# A minibinder for D-ribulose-5-phosphate 3-epimerase

## The starting design

The starting design is a 65-residue minibinder that lays its first helix across a helical surface of the target, D-ribulose-5-phosphate 3-epimerase.

Target sequence: MKKIISPSVLDVKKEDLILYVNKLIEYGVKNVHYDVMDNIFVPNVALQYKEIEDIIKQCPKHIMDIHLMVKDVFGYYKMYRDIGDILTFHFEAFDSLDDLSILLAKAKKDNVKIGLAIKPETKIEVVFPYLKHISLLLIMSVNPGFGGQKFIQSSYDKIFAAKKYINDNELNIILQVDGGINNENIHYCFDAGINLAVVGSYLVKNFSKETIKELTK

Starting binder: MLNYRDMDEEELAAYVTVKFSLIQASGSTSEEKEKLIEAFEEYLRKFPDSDDRSEIEEMLRILKQ

At one end, binder Asp8 and Glu11 form salt bridges with target Lys109 and Lys106. In the middle, binder Ala14, Tyr15 and Val18 rest against the target, while Tyr15 and Lys19 make polar contacts with target Asp98. Farther along, binder Ser21 hydrogen-bonds to target His133, and binder Leu22 meets target Pro129 and Tyr130.

All structures and outcomes here are computed, not measured in an experiment. Each trial is compared with the parent sequence, meaning the best design so far.

## Trial 1: V18I

V18I outperforms the starting design in silico by a wide margin and is carried forward. Binder Val18 touches target Ser101 and His133, whereas isoleucine keeps His133 and trades Ser101 for Leu104 and Ala105. The extra carbon probably lets it fill a nonpolar patch that valine cannot reach.

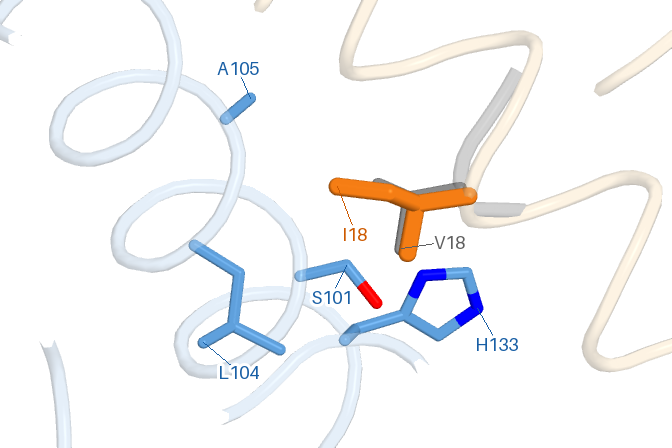
V18I beside target Ser101, Leu104, Ala105 and His133, with the old side chain gray, the new one orange and target residues blue. Here and below, any dashes link polar atoms that lie close in one sampled model; a bond that most other predictions lack is treated as absent in the text.

## Trial 2: A25I

A25I leaves predicted binding about the same and is not kept. Binder Ala25 only grazes target Pro129, and isoleucine sits more fully against it. Meanwhile, binder Leu2 loses contact with target Ile102, which may offset any gain.

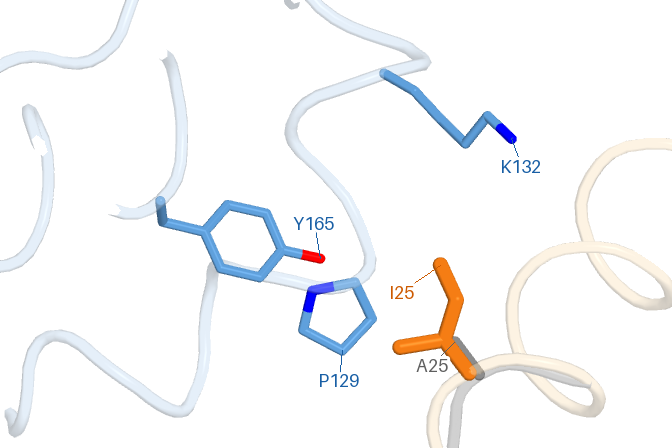
A25I with target Pro129, Lys132 and Tyr165.

## Trial 3: L2F

L2F gives a poorer predicted binder, so the parent sequence stands. In the binder's opening loop, Leu2 lies against target Phe74 and Ile102. Phenylalanine keeps Ile102 but exchanges Phe74 for Lys106, suggesting that the rigid ring fits this nonpolar spot less well.

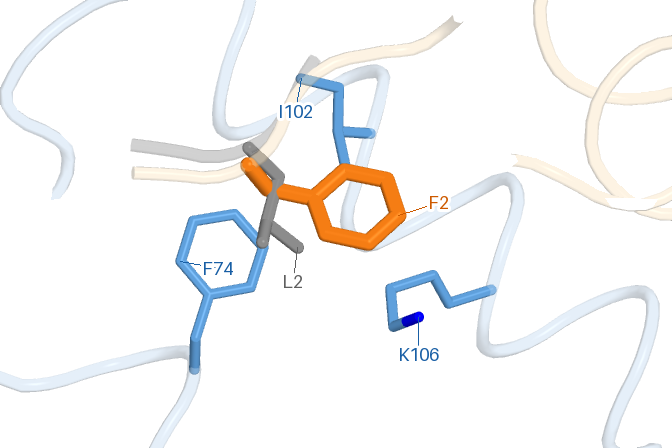
L2F with target Phe74, Ile102 and Lys106.

## Trial 4: L2I, N3D, S26A and D52V

Together, L2I, N3D, S26A and D52V are predicted to stabilize the complex, and all enter the parent sequence. Binder Ala26 settles against target Pro129, which serine only brushes. Binder Ile2 lacks leucine's steady contacts in this model, and positions 3 and 52 have none before or after. Alanine suits both a helix and proline's nonpolar ring, but no swap can be credited separately.

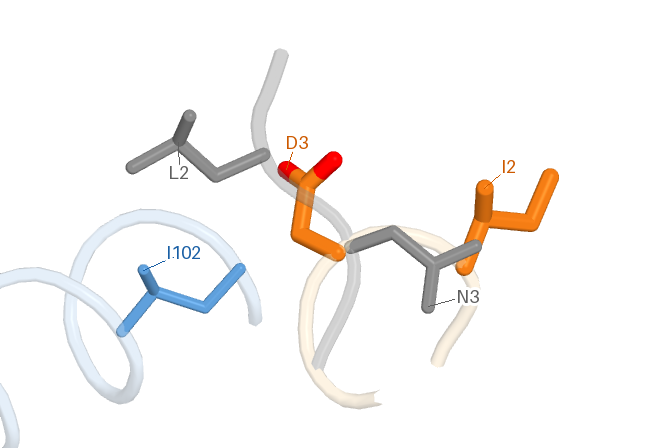
L2I and N3D near target Ile102, with the old binder laid onto the new pose.

## Trial 5: S21E

With S21E, the design ties with the parent sequence in silico, and serine stays. Glutamate replaces the hydrogen bond to target His133 with a packing contact and adds a salt bridge to target Lys132. Surface ion pairs often gain little because both charges are already well hydrated, which may apply here.

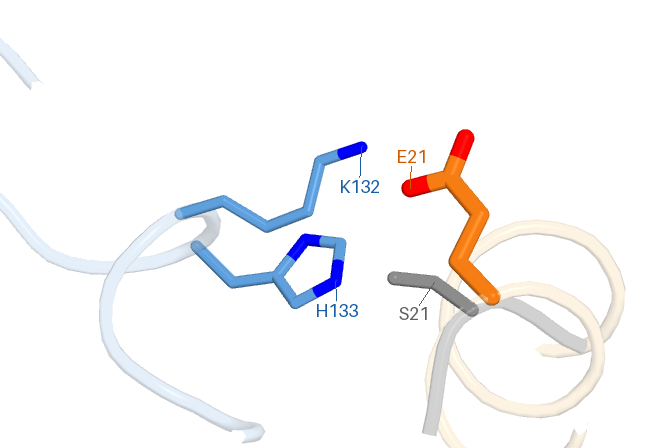
S21E with target Lys132 and His133.

## Trial 6: L22V, K35Y and D51P

L22V, K35Y and D51P yield a better predicted binder, which becomes the parent sequence. Binder Val22 retains leucine's contacts with target Pro129 and Tyr130, Tyr35 newly grazes target Asp98, and position 51 remains out of contact. Binder Ile18 also picks up target Ser101. These small shifts do not reveal which swap matters.

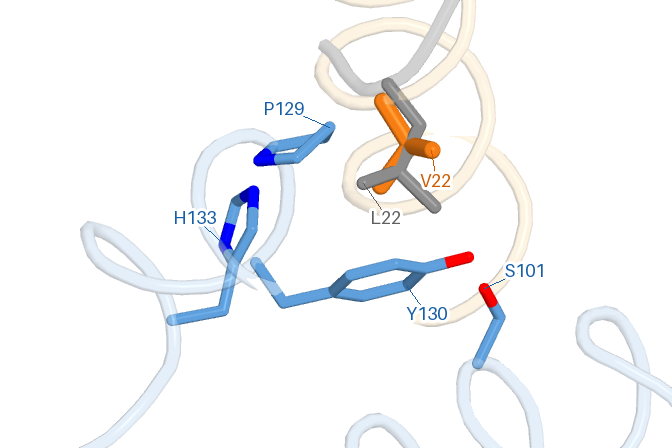
L22V with target Ser101, Pro129, Tyr130 and His133.

## Trial 7: E11Q, A14I and I18Y

The combination of E11Q, A14I and I18Y severely underperforms in silico and is dropped. The variant cannot be placed reliably on the target, so only the old contacts offer clues. Glutamine removes the charge that binder Glu11 pairs with target Lys106. The other swaps add bulk where binder Ala14 meets target Ala105 and Lys108, and where Ile18 meets target Leu104 and its neighbours. Lost attraction and crowding are both plausible.

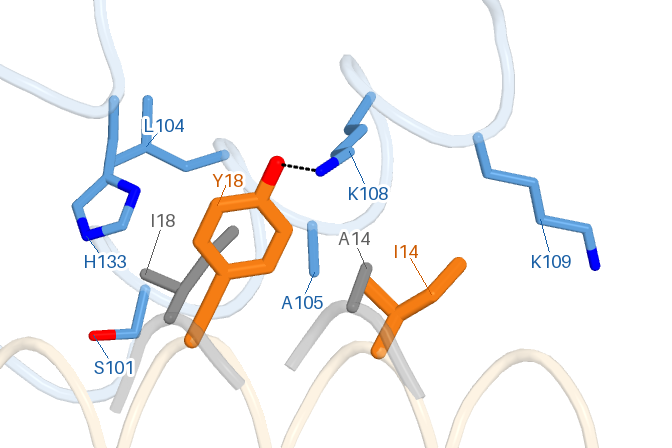
I18Y and A14I with target Leu104, Ala105, Lys108 and His133.

## Trial 8: E11Q, Y15H and S21D

E11Q, Y15H and S21D are predicted to destabilize the complex greatly, and none is kept. Again, no trustworthy pose emerges. Besides losing the charge of Glu11, the binder gives up Tyr15, which hydrogen-bonds to target Asp98 and covers Ser101 and Ile102. The shorter histidine may be unable to do both jobs, though its effect is not isolated.

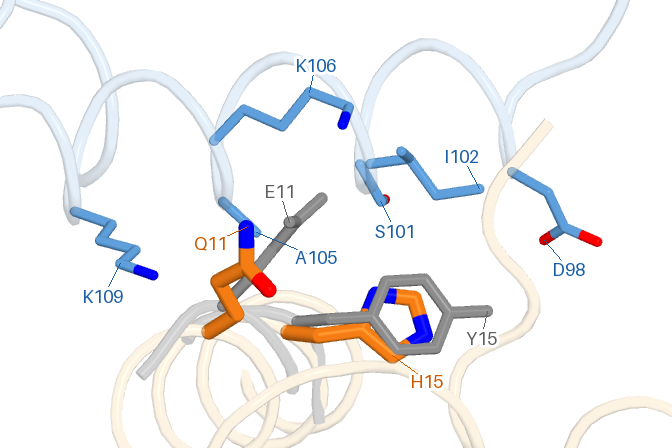
Y15H and E11Q with target Asp98, Ser101, Ile102 and Lys106.

## Trial 9: I2P, E31A, R53K and E58R

Predicted binding holds level with I2P, E31A, R53K and E58R, so the parent sequence is unchanged. Binder Ile2 by now contacts target Phe74, Ile102 and Lys106, and proline, also nonpolar, does the same. The other swaps lie in the binder's second and third helices and make no lasting target contact before or after.

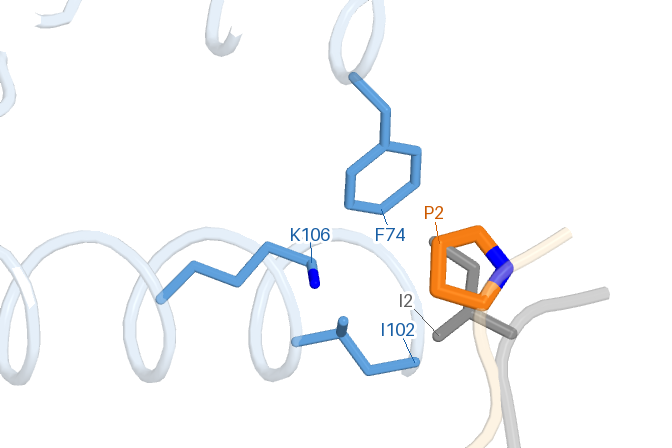
I2P with target Phe74, Ile102 and Lys106.

## Trial 10: S21E

On the current parent sequence, S21E is neutral in silico and is not adopted. This time glutamate keeps a hydrogen bond to target His133 while also bridging to Lys132. Even with both interactions, it shows no advantage over serine.

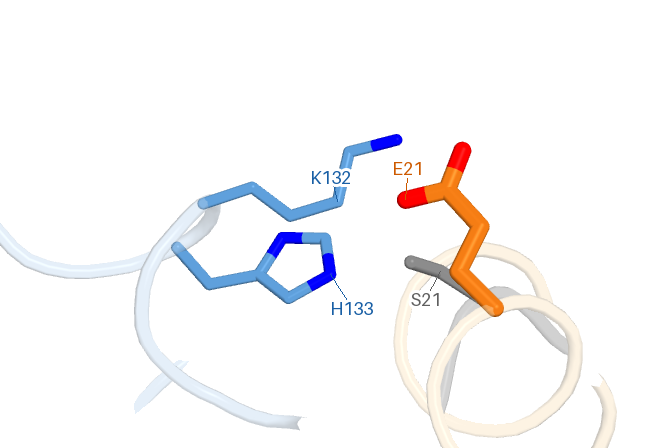
S21E beside target Lys132 and His133.

## Trial 11: M7R, D8L, E11N and A14I

M7R, D8L, E11N and A14I make a far poorer predicted binder, which is discarded. Its position on the target is uncertain. The swaps remove the acids that pair with target Lys109 and Lys106, put a positive charge where binder Met7 meets target Ile102, and enlarge binder Ala14. A charge mismatch with this lysine-rich surface could contribute, as could crowding.

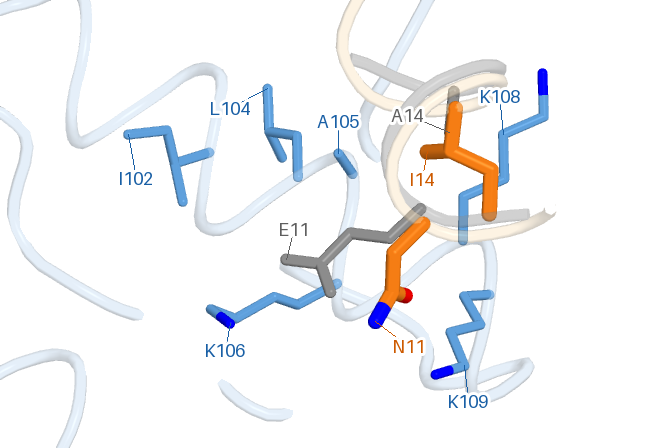
E11N and A14I near target Ala105, Lys106, Lys108 and Lys109, with the variant laid onto the earlier design's pose.

## Trial 12: K33R

K33R makes no appreciable difference to predicted binding and is left out. The swap conserves a positive charge on the binder's second helix, at a site where neither side chain steadily engages the target.

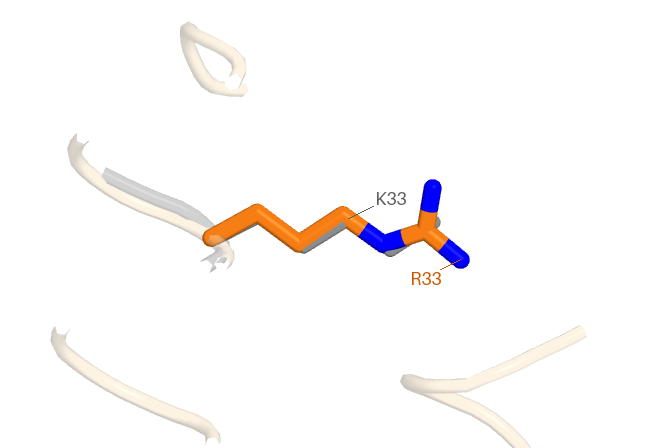
K33R, with no target residue close enough to be drawn.

## Trial 13: Y15N

Y15N is predicted to destabilize the complex sharply, so tyrosine stays. Asparagine loses the hydrogen bond and packing with target Asp98 and only skims Ser101, Ile102 and Ala105. Binder Glu11 also loses contact with target Ala105. This lone swap isolates position 15, and suggests that the site needs tyrosine's reach, with a broad ring for packing and a hydroxyl for the acid.

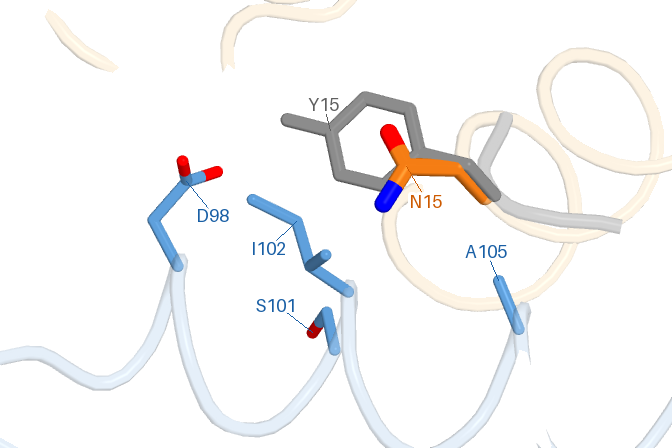
Y15N with target Asp98, Ser101, Ile102 and Ala105.

## Trial 14: M7L

M7L outperforms the parent sequence in silico and is carried forward. Binder Met7, in the opening loop, rests on target Ile102, whereas leucine only lightly touches Ile102 and Lys106. Binder Glu11 shifts its packing from target Ala105 to Lys109. These contacts do not clearly explain the gain.

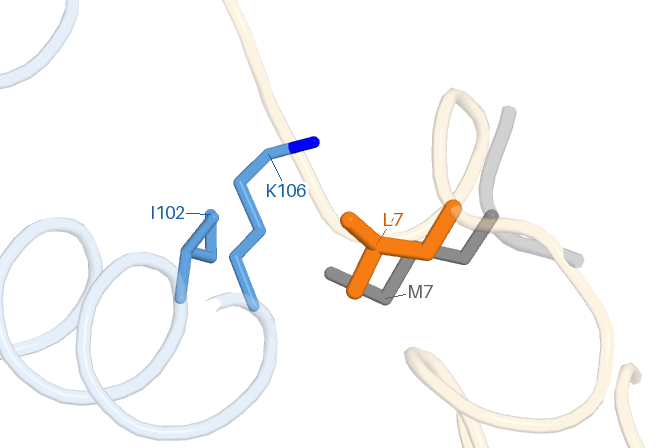
M7L with target Ile102 and Lys106.

## Trial 15: L36D

L36D underperforms in silico and is rejected. Neither residue at this position holds a target contact, and neighbouring binder Tyr35 actually gains packing and a hydrogen bond with target Asp98. The cost may lie within the binder, since aspartate favors helices less than leucine does and cannot replace its nonpolar packing.

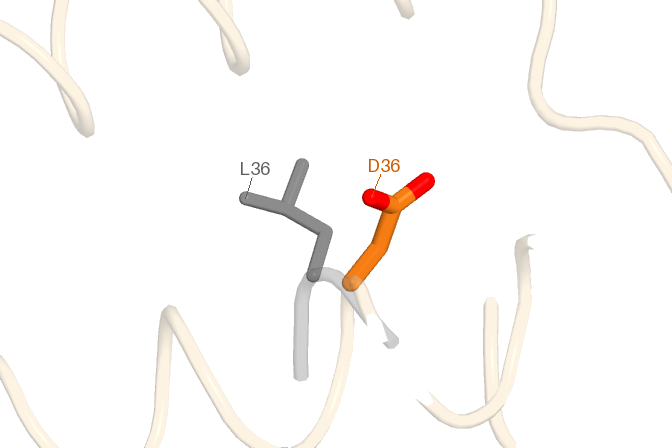
L36D, with no target residue near enough to show.

## Trial 16: S21D

S21D matches the parent sequence in predicted binding and is not retained. Aspartate preserves the hydrogen bond to target His133, lies against both His133 and Lys132, and forms a salt bridge with the lysine. The shorter acid thus fares like glutamate.

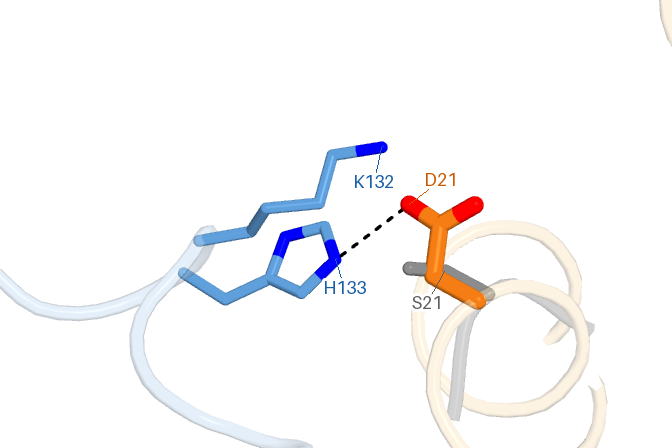
S21D with target Lys132 and His133.

## Trial 17: S21E

S21E, now in a binder carrying Leu7, brings no predicted change, and serine remains. Glutamate again pairs with target Lys132 and hydrogen-bonds to His133. The consistent result across parent sequences suggests that this salt bridge adds little.

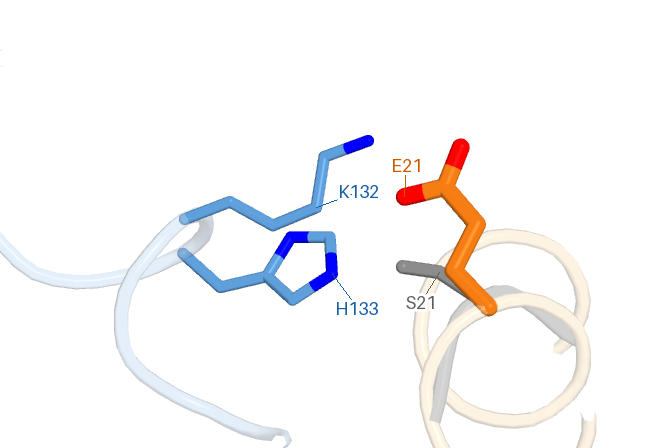
S21E next to target Lys132 and His133.

## Trial 18: Y4F, S21D and R61A

Y4F, S21D and R61A together perform about as well as the parent sequence in silico and are not kept. Binder Asp21 repeats its contacts with target Lys132 and His133. Binder Phe4 loses tyrosine's faint contact with target Ile102, and position 61 stays off the interface.

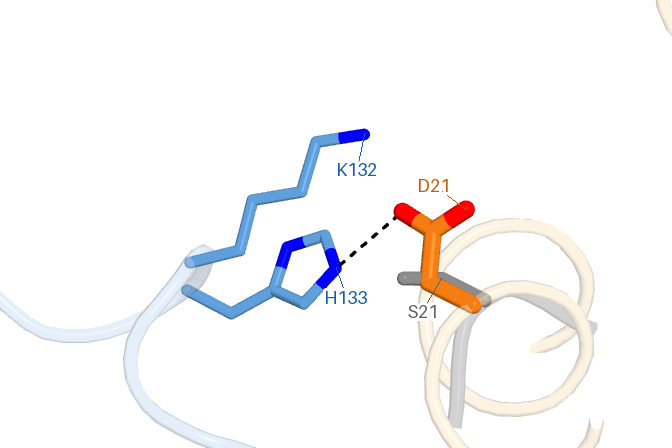
S21D beside target Lys132 and His133.

## The final design

The best design comes from trial 14 and is a far better predicted binder than the start. It carries L2I, N3D, M7L, V18I, L22V, S26A, K35Y, D51P and D52V, and its interface is modelled with confidence.

Final binder: MIDYRDLDEEELAAYVTIKFSVIQAAGSTSEEKEYLIEAFEEYLRKFPDSPVRSEIEEMLRILKQ

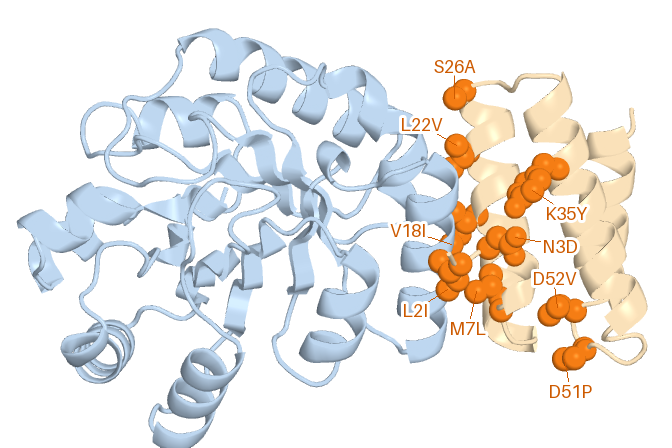
The whole final complex, with the target pale blue, the binder pale orange and side chains that differ from the start as orange spheres.

## What this target wants from a binder

The predictions favor an interface carried by the binder's first helix. Its centre wants tyrosine at position 15, spanning target Asp98, Ser101 and Ile102, and isoleucine at 18, reaching target Leu104, Ala105 and His133. Compact nonpolar residues at binder positions 22, 25 and 26 cover target Pro129, with no gain from enlarging 25. In the opening loop, leucine is preferred to methionine at 7 and to phenylalanine at 2.

The best design also keeps acids at 8 and 11 facing target lysines, a small Ala14, and Lys19 paired with target Asp98. Support here is less direct, because positions 8, 11 and 14 change only in groups and 19 is never varied. Serine suffices at 21, where acids add contacts without predicted benefit.

The predictions argue against shrinking binder Tyr15, combining the loss of the acid at 11 with extra bulk at 14, and placing aspartate at 36, even though that position lies off the interface.